Side-chain swaps in a nanobody against a DUF2835 domain-containing protein

A site built largely from β-strands poses a mixed chemical problem: backbone groups need hydrogen-bond partners, while the aromatic, aliphatic and charged side chains around them need complementary surfaces. The target here was a DUF2835 domain-containing protein from Colwelliaceae, possibly a single domain of it. All structures and outcomes were computed predictions, untested by experiment.

Target sequence: MKYYFSLYISREDFMPYYTGRVSTVVTRATNGQRVQFPAMYLRKFMTNSGVKGHFCLETDNNKFISLEKI

Starting nanobody: QVQLVESGGGLVQAGGSLRLSCTASGRTIRTYNVAWFRQAPGKERDRVSAIGTLADDTWYHDSVKGRFTISRDNAKNTVYLQMNSLKPEDTAVYYCAAEPAIKLTPSDEYDYWGQGTQVTVSS

Folding the sequences together gives this model.
């Protein structure tokens, strides 16, 4: 399954996820479904401006496969 | 605390157009997902269109695709729904709803809802 969403998160708001205090990202895919995935996979996309972009989450049987910035 | 106010509803003939506005106060909606829902009497509330935190992250229900356009203007703290080629079956109370792009808890509910605006499409 592929899920698409956009994020526009300040560095300050993302810091708990970056430091590991919060381990799971919960967001809403464009199609309206609630999705969640390990925050560790989003950390590599943080810049000085925070996290901004379009993303594709791929899962198989509710297991994480990949997170890509598109 | 975010408060949402819808406007732009009214009575229009079939084939006509309306533009709904959802204006937020309390916080900027720049980092929020926003969706439009509608509910006709005796029916469930349905998700009609949505926009993510980036303006080109848009979604439309098949029943409105090609006729409705969602957009956001972060400077005005407002999300719009341009409704063209309206049909009697579009008659409903339209609600905007908002939630942060990421959430600490896995709630399926949107965090904030407007009071709704009536759209009536006469034949």
């Amino acid at each position: 399954m592929k899920y698409y969403f956009s994020l526009y998160i300040s560095r300050e708001d993302f810091m708990p996820y970056y430091t590991g205090r919060v381990s799971t990202v919960v967001t809403r895919a464009t199609n309206g479904q609630r999705v969640q995935f390990p925050a560790m996979y989003l950390r590599k996309f943080m810049t000085n401006s925070g996290v901004k972009g379009h993303f594709c989450l791929e899962t198989d049987n509710n297991k994480f496969i990949s997170l890509e910035k598109i | 605390q975010v408060q949402l106010v819808e406007s732009g509803g009214g009575l229009v003939q079939a084939g006509g157009s309306l533009r709904l506005s959802c204006t937020a106060s309390g916080r900027t909606i720049r980092t929020y997902n926003v969706a439009w829902f509608r509910q006709a009497p005796g029916k469930e509330r349905d998700r009609v269109s949505a926009i993510g935190t980036l303006a080109d992250d848009t979604w439309y229900h098949d029943s409105v695709k090609g006729r409705f356009t969602i957009s956001r203007d972060n400077a005005k703290n407002t999300v719009y729904l341009q409704m063209n080629s309206l049909k009697p079956e579009d008659t409903a109370v339209y609600y905007c709803a908002a939630e942060p792009a990421i959430k600490l808890t896995p709630s399926d509910e949107y965090d904030y809802w407007g009071q709704g605006t009536q759209v009536t499409v006469s034949s």

Numbering runs sequentially along each chain, without an antibody scheme. Swaps were always in the binder, and each mutant was made from and compared with the best design so far, the incumbent.

The first mutant carried T31→S in CDR1, where threonine had only grazed target Y8. Predicted affinity rose, and the mutant became the incumbent. Serine hydrogen-bonded to the Y8 backbone, perhaps because losing a methyl group eased its approach.

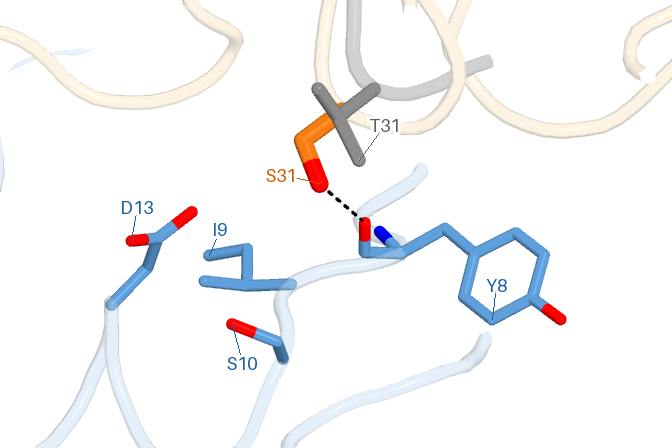
T31→S near target Y8, I9, S10 and D13, with the old side chain gray, the new one orange and target residues blue. Each close-up shows one of several predicted models, with close polar atoms joined by dashes; the description keeps to bonds found in a majority of the models.

R30→S, T53→R and E99→R were combined. In CDR1, R30 had rested on target Y8; in CDR2, T53 had hydrogen-bonded along target S6 to Y8; in CDR3, E99 had formed a salt bridge with target R28. The predicted loss was large. No reliable pose emerged. Crowding at 53 or charge repulsion at 99 could have contributed, but the swaps were not separated.

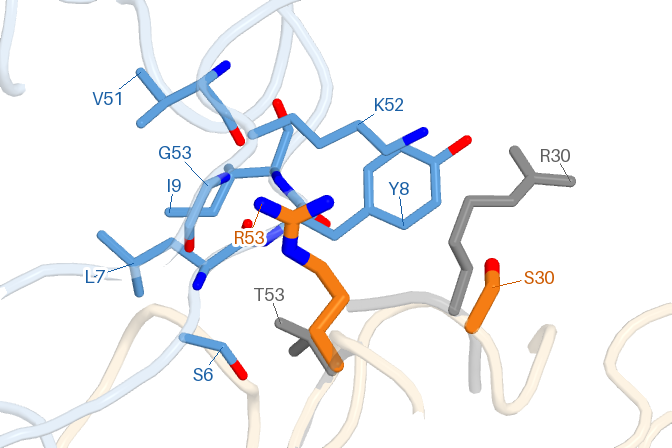
T53→R and R30→S laid onto the earlier pose, near target S6 to I9 and V51 to G53.

G52→L added bulk in CDR2, where glycine had lightly touched target S6. The mutant was a far poorer predicted binder. It could not be placed with confidence, suggesting too little room for leucine or a loop that needed glycine's flexibility.

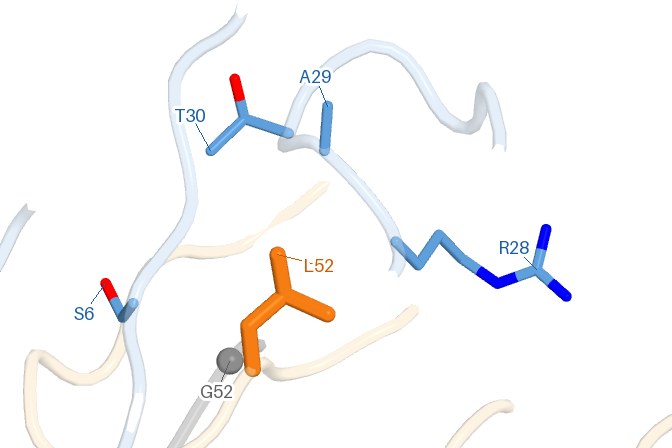
G52→L near target S6, R28, A29 and T30.

L54→M replaced a CDR2 leucine that lay against target S6, Y8, K52, G53 and H54 and hydrogen-bonded to S6 through its backbone. Predicted affinity hardly moved, and the incumbent stayed. Methionine kept all but the G53 contact, so a similarly sized hydrophobic chain apparently served as well.

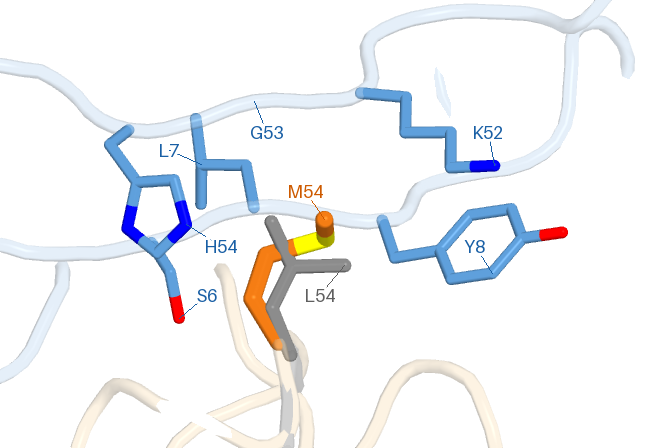
L54→M among target S6, L7, Y8, K52, G53 and H54.

R30→G removed the side chain resting on target Y8. This mutant was predicted to bind more weakly. Glycine scarcely reached the tyrosine, and binder S31 lost its bond to the Y8 backbone. Arginine's long chain had probably covered the ring and steadied the loop.

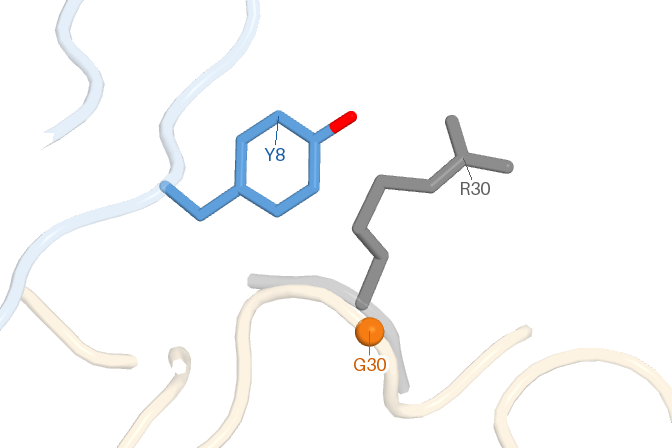
R30→G beside target Y8.

L104→M altered the CDR3 residue packed against target V22. The predicted effect was neutral, and the swap was not kept. Methionine made the same contact, suggesting little dependence on leucine's exact shape.

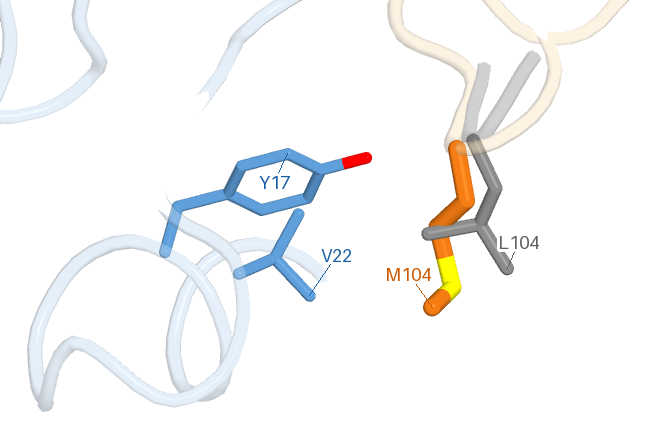
L104→M near target Y17 and V22.

Another mutant joined R30→G, G52→D and I102→F. R30 had leaned on target Y8, G52 had skirted target S6, and I102 in CDR3 had nestled against target I9, Y17 and V25. Predicted affinity fell steeply. With no trustworthy pose, the blame could not be divided, although R30→G and a larger residue at 52 had each been unfavorable alone.

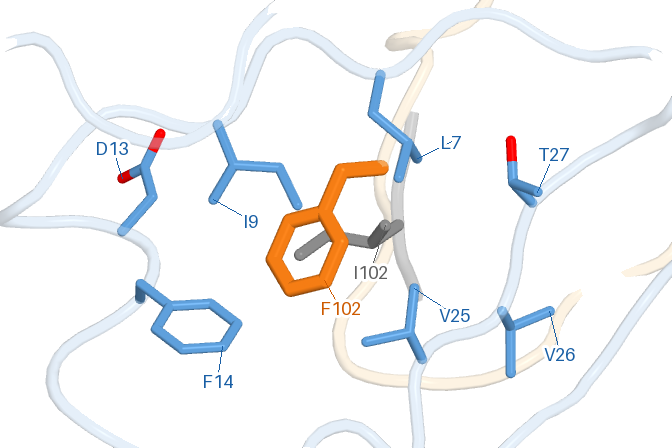
I102→F near target L7, I9, D13, F14, V25, V26 and T27.

R27→T, S31→P and L104→I came together. R27 in CDR1 had no persistent target contact, S31 had bonded to the target Y8 backbone, and L104 had touched target V22. There was no appreciable predicted change, so none was retained. T27 in the binder stayed unengaged, I104 still met V22, and P31 packed against target I9. The S31 bond thus seemed dispensable in this combination, perhaps offset by proline's packing.

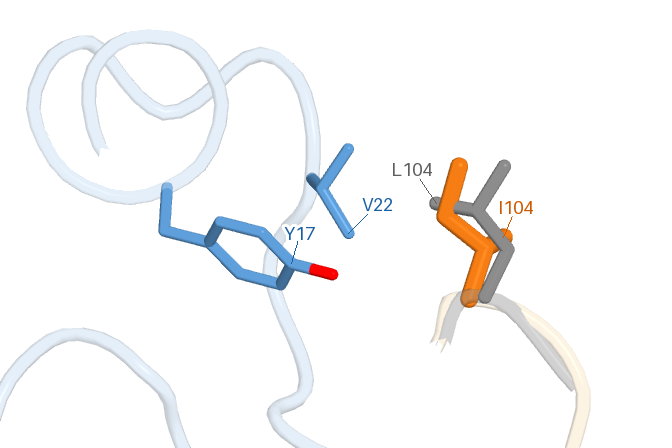
L104→I near target Y17 and V22.

T53→L replaced the threonine that hydrogen-bonded to the target S6 side chain and the backbone of S6, L7 and Y8, while packing against the latter two. The predicted effect was strongly negative. No dependable pose was found. Leucine is larger and lacks a hydroxyl, which plausibly made it a poor partner for this polar stretch of backbone.

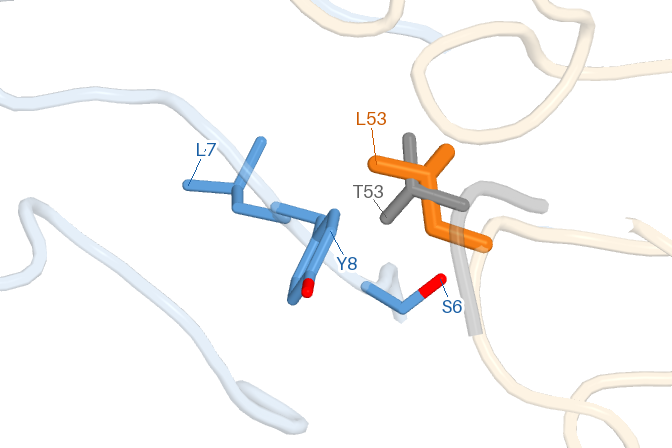
T53→L beside target S6, L7 and Y8.

S107→T changed a CDR3 residue whose backbone bonded to target R34. Predicted affinity was essentially unchanged, and serine stayed. The bond survived, as might be expected of a main-chain interaction, and binder P106 settled against target V26 without evident benefit.

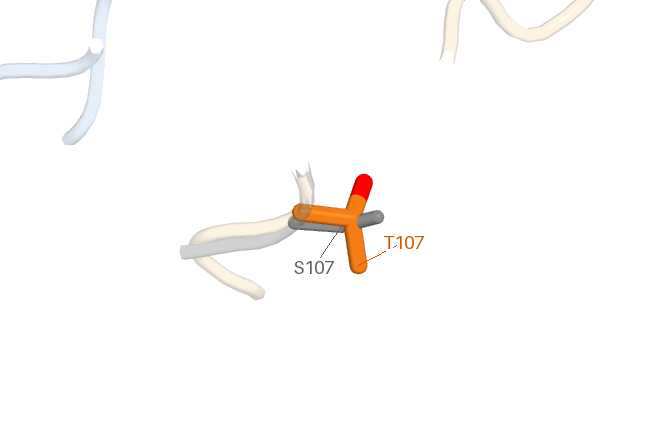
S107→T, with no target residue close enough to be drawn.

K103→R was made in CDR3, where lysine paired backbone to backbone with target V26. The mutant was predicted to bind about as tightly as the incumbent and was set aside. Arginine preserved the pairing, and both it and binder P106 packed against V26. Its positive charge lay near target R34, however, which may have cancelled any benefit.

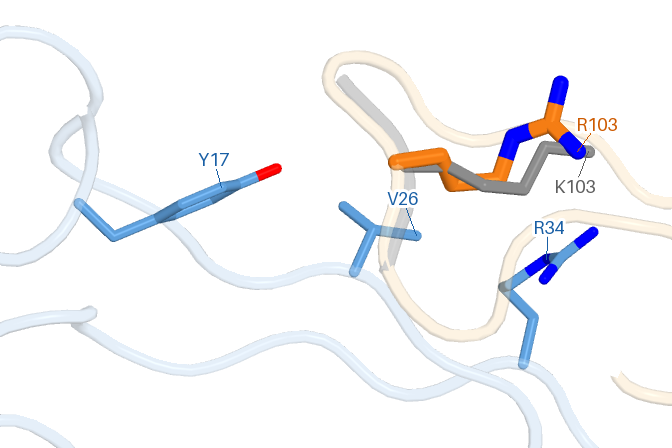
K103→R near target Y17, V26 and R34.

N33→L replaced a CDR1 asparagine in slight contact with target T27 and R28. Neither a gain nor a loss was predicted, and the incumbent stood. Leucine packed against R28 while binder E99 ceased to, so one contact may simply have replaced another. Binder R47 also gained a bond to the target N31 backbone, and binder P106 met target V26.

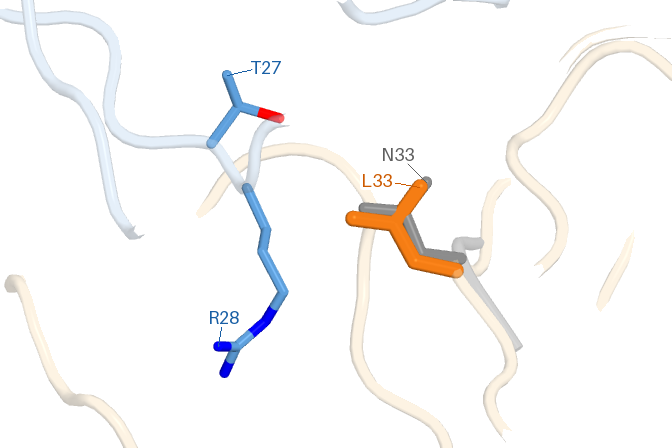
N33→L beside target T27 and R28.

L54→G deleted the side chain lying among target S6, Y8, K52, G53 and H54. A large predicted loss followed. The model gave no credible pose. Since methionine had been tolerated, the position appeared to need hydrophobic bulk, although glycine could also have loosened the loop.

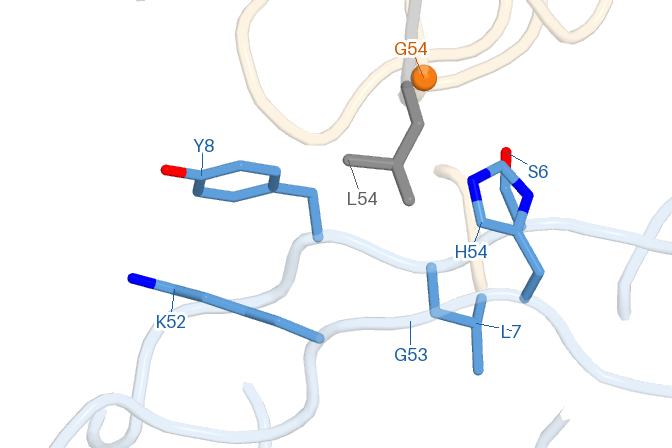
L54→G among target S6, L7, Y8, K52, G53 and H54.

P106→R exchanged a CDR3 proline that only brushed target V26 and Q36. The mutant was a better predicted binder and became the incumbent. Arginine made merely glancing contact with V26, R34 and Q36, so the contacts did not explain the gain.

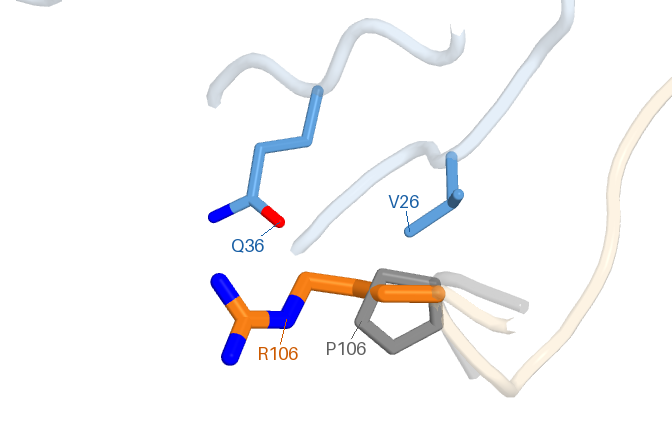
P106→R near target V26 and Q36.

A101→V enlarged a CDR3 alanine whose backbone bonded to target T27. Predicted affinity fell. The pose shifted, with valine touching target I9 and pairing with the V26 backbone. Binder N33, R47 and L54 found new contacts, but R30 and S31 lost theirs with target Y8, and the T53 backbone let go of target S6. The branched side chain probably did not fit the earlier arrangement.

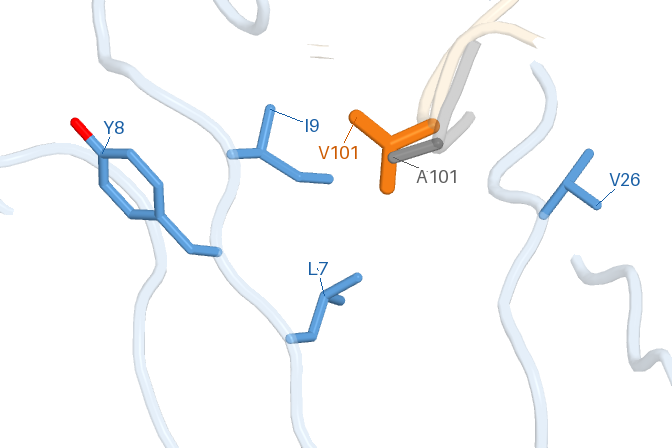
A101→V near target L7, Y8, I9 and V26, with the old binder laid onto the new pose.

K103→W put an indole at the position paired with the target V26 backbone. This mutant was predicted to bind much more weakly. Tryptophan kept the pairing, packed against target V26, R28 and R34, and bonded through its backbone to target Y17, while binder D108 stopped packing on R34. These contacts did not account for so large a loss; possibly the rigid ring fitted less easily than flexible lysine or arginine.

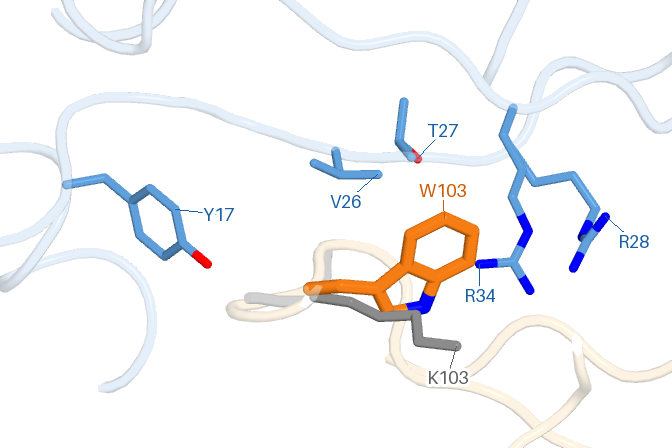
K103→W near target Y17, V26, T27, R28 and R34.

T53→I retained β-branching at the residue hydrogen-bonded along target S6 to Y8. The predicted loss was severe. Isoleucine packed against that stretch but kept only its main-chain bond to S6. Binder S31 and L54 lost contacts with target Y8, and L54 also left target K52, though binder W59 gained contact with target N31. Together with the leucine result, this suggested a need for threonine's hydroxyl, its small size, or both.

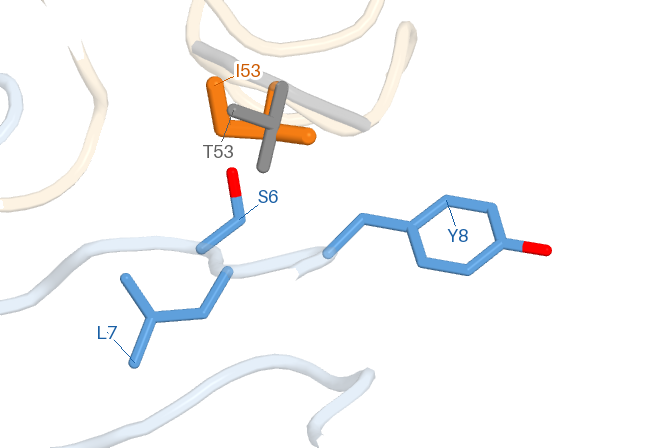
T53→I beside target S6, L7 and Y8.

D57→N, L104→G and D108→T were introduced together. D57 in CDR2 had hydrogen-bonded to target S6 and T30, L104 had packed against target V22, and D108 in CDR3 had formed a salt bridge and a backbone bond with target R28 while touching R34. The predicted effect was positive, and this mutant became the incumbent. The pose shifted. N57 bonded to target T27 and the backbones of S6 and R28, G104 only skimmed target R21 to S23, and T108 had no lasting contact. Binder T53 gave up main-chain bonds with target S6, and S31 exchanged target Y8 for hydrogen bonds to S10 and D13. The rearranged polar network may have supplied the gain, but no single swap could be credited.

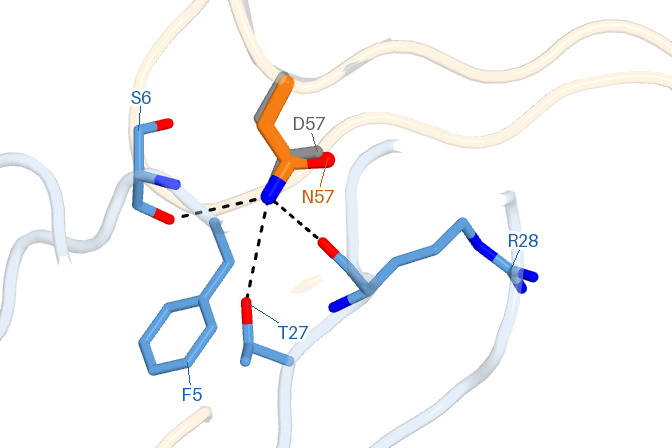
D57→N near target F5, S6, T27 and R28, with the old binder laid onto the new pose.

S31→R replaced the serine now bonded to target S10 and D13. The result was a poorer predicted binder. Arginine formed a salt bridge with D13, but serine's bonds vanished and binder R27 lost its own bridge to D13. Binder I102 traded target V22 for Y17 and V25, W59 met target G32, and K103 lost its backbone pairing with target S23. The new charge seemed to have displaced an existing ion pair rather than added one.

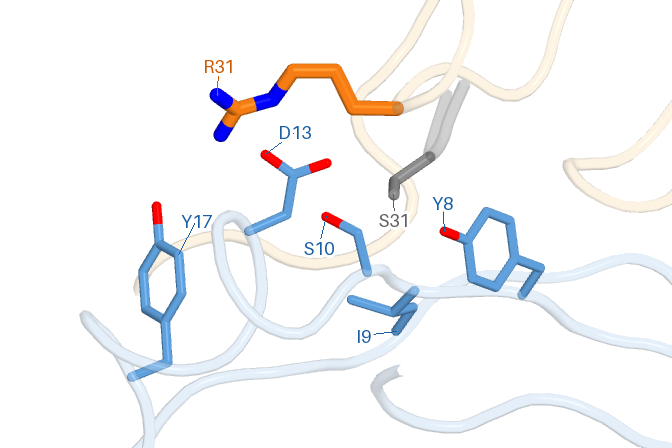
S31→R near target Y8, I9, S10, D13 and Y17.

The best design overall carried T31→S, D57→N, L104→G, P106→R and D108→T. It was a far better predicted binder than the start, with a confidently modelled interface.

Final nanobody: QVQLVESGGGLVQAGGSLRLSCTASGRTIRSYNVAWFRQAPGKERDRVSAIGTLADNTWYHDSVKGRFTISRDNAKNTVYLQMNSLKPEDTAVYYCAAEPAIKGTRSTEYDYWGQGTQVTVSS

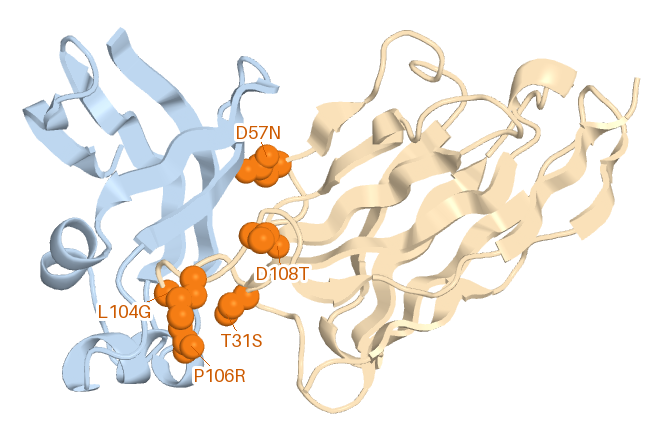
The final complex, with the target pale blue, the binder pale orange and side chains differing from the start as orange spheres.

The predictions favored a binder that met the target's backbone with compact polar residues and covered the side chains nearby. Along target S6 to D13, this meant serine at binder position 31, threonine at 53, a long side chain such as arginine at 30 over Y8, and leucine or methionine at 54. Glycine at 52 and alanine at 101 were preferred to the larger residues tried. In the final pose, binder A101 and K103 paired with the backbone of target V26, S23 and T24, N57 linked the target's two strands at S6 and T27, and I102 lay against target I9, F14, V22 and A39. Binder R27 bridged to target D13, and E99 and E109 to target R34, although these pairs and the roles of N57 and I102 were not tested singly.

The predictions disfavored aliphatic replacements for T53, glycine at 30 or 54, tryptophan at 103, and an arginine at 31 competing for target D13. Most swaps were assessed before the pose changed, so their lessons were most secure for the earlier arrangement. Added packing or a new salt bridge did not by itself raise predicted affinity, particularly when neighboring contacts were given up in exchange.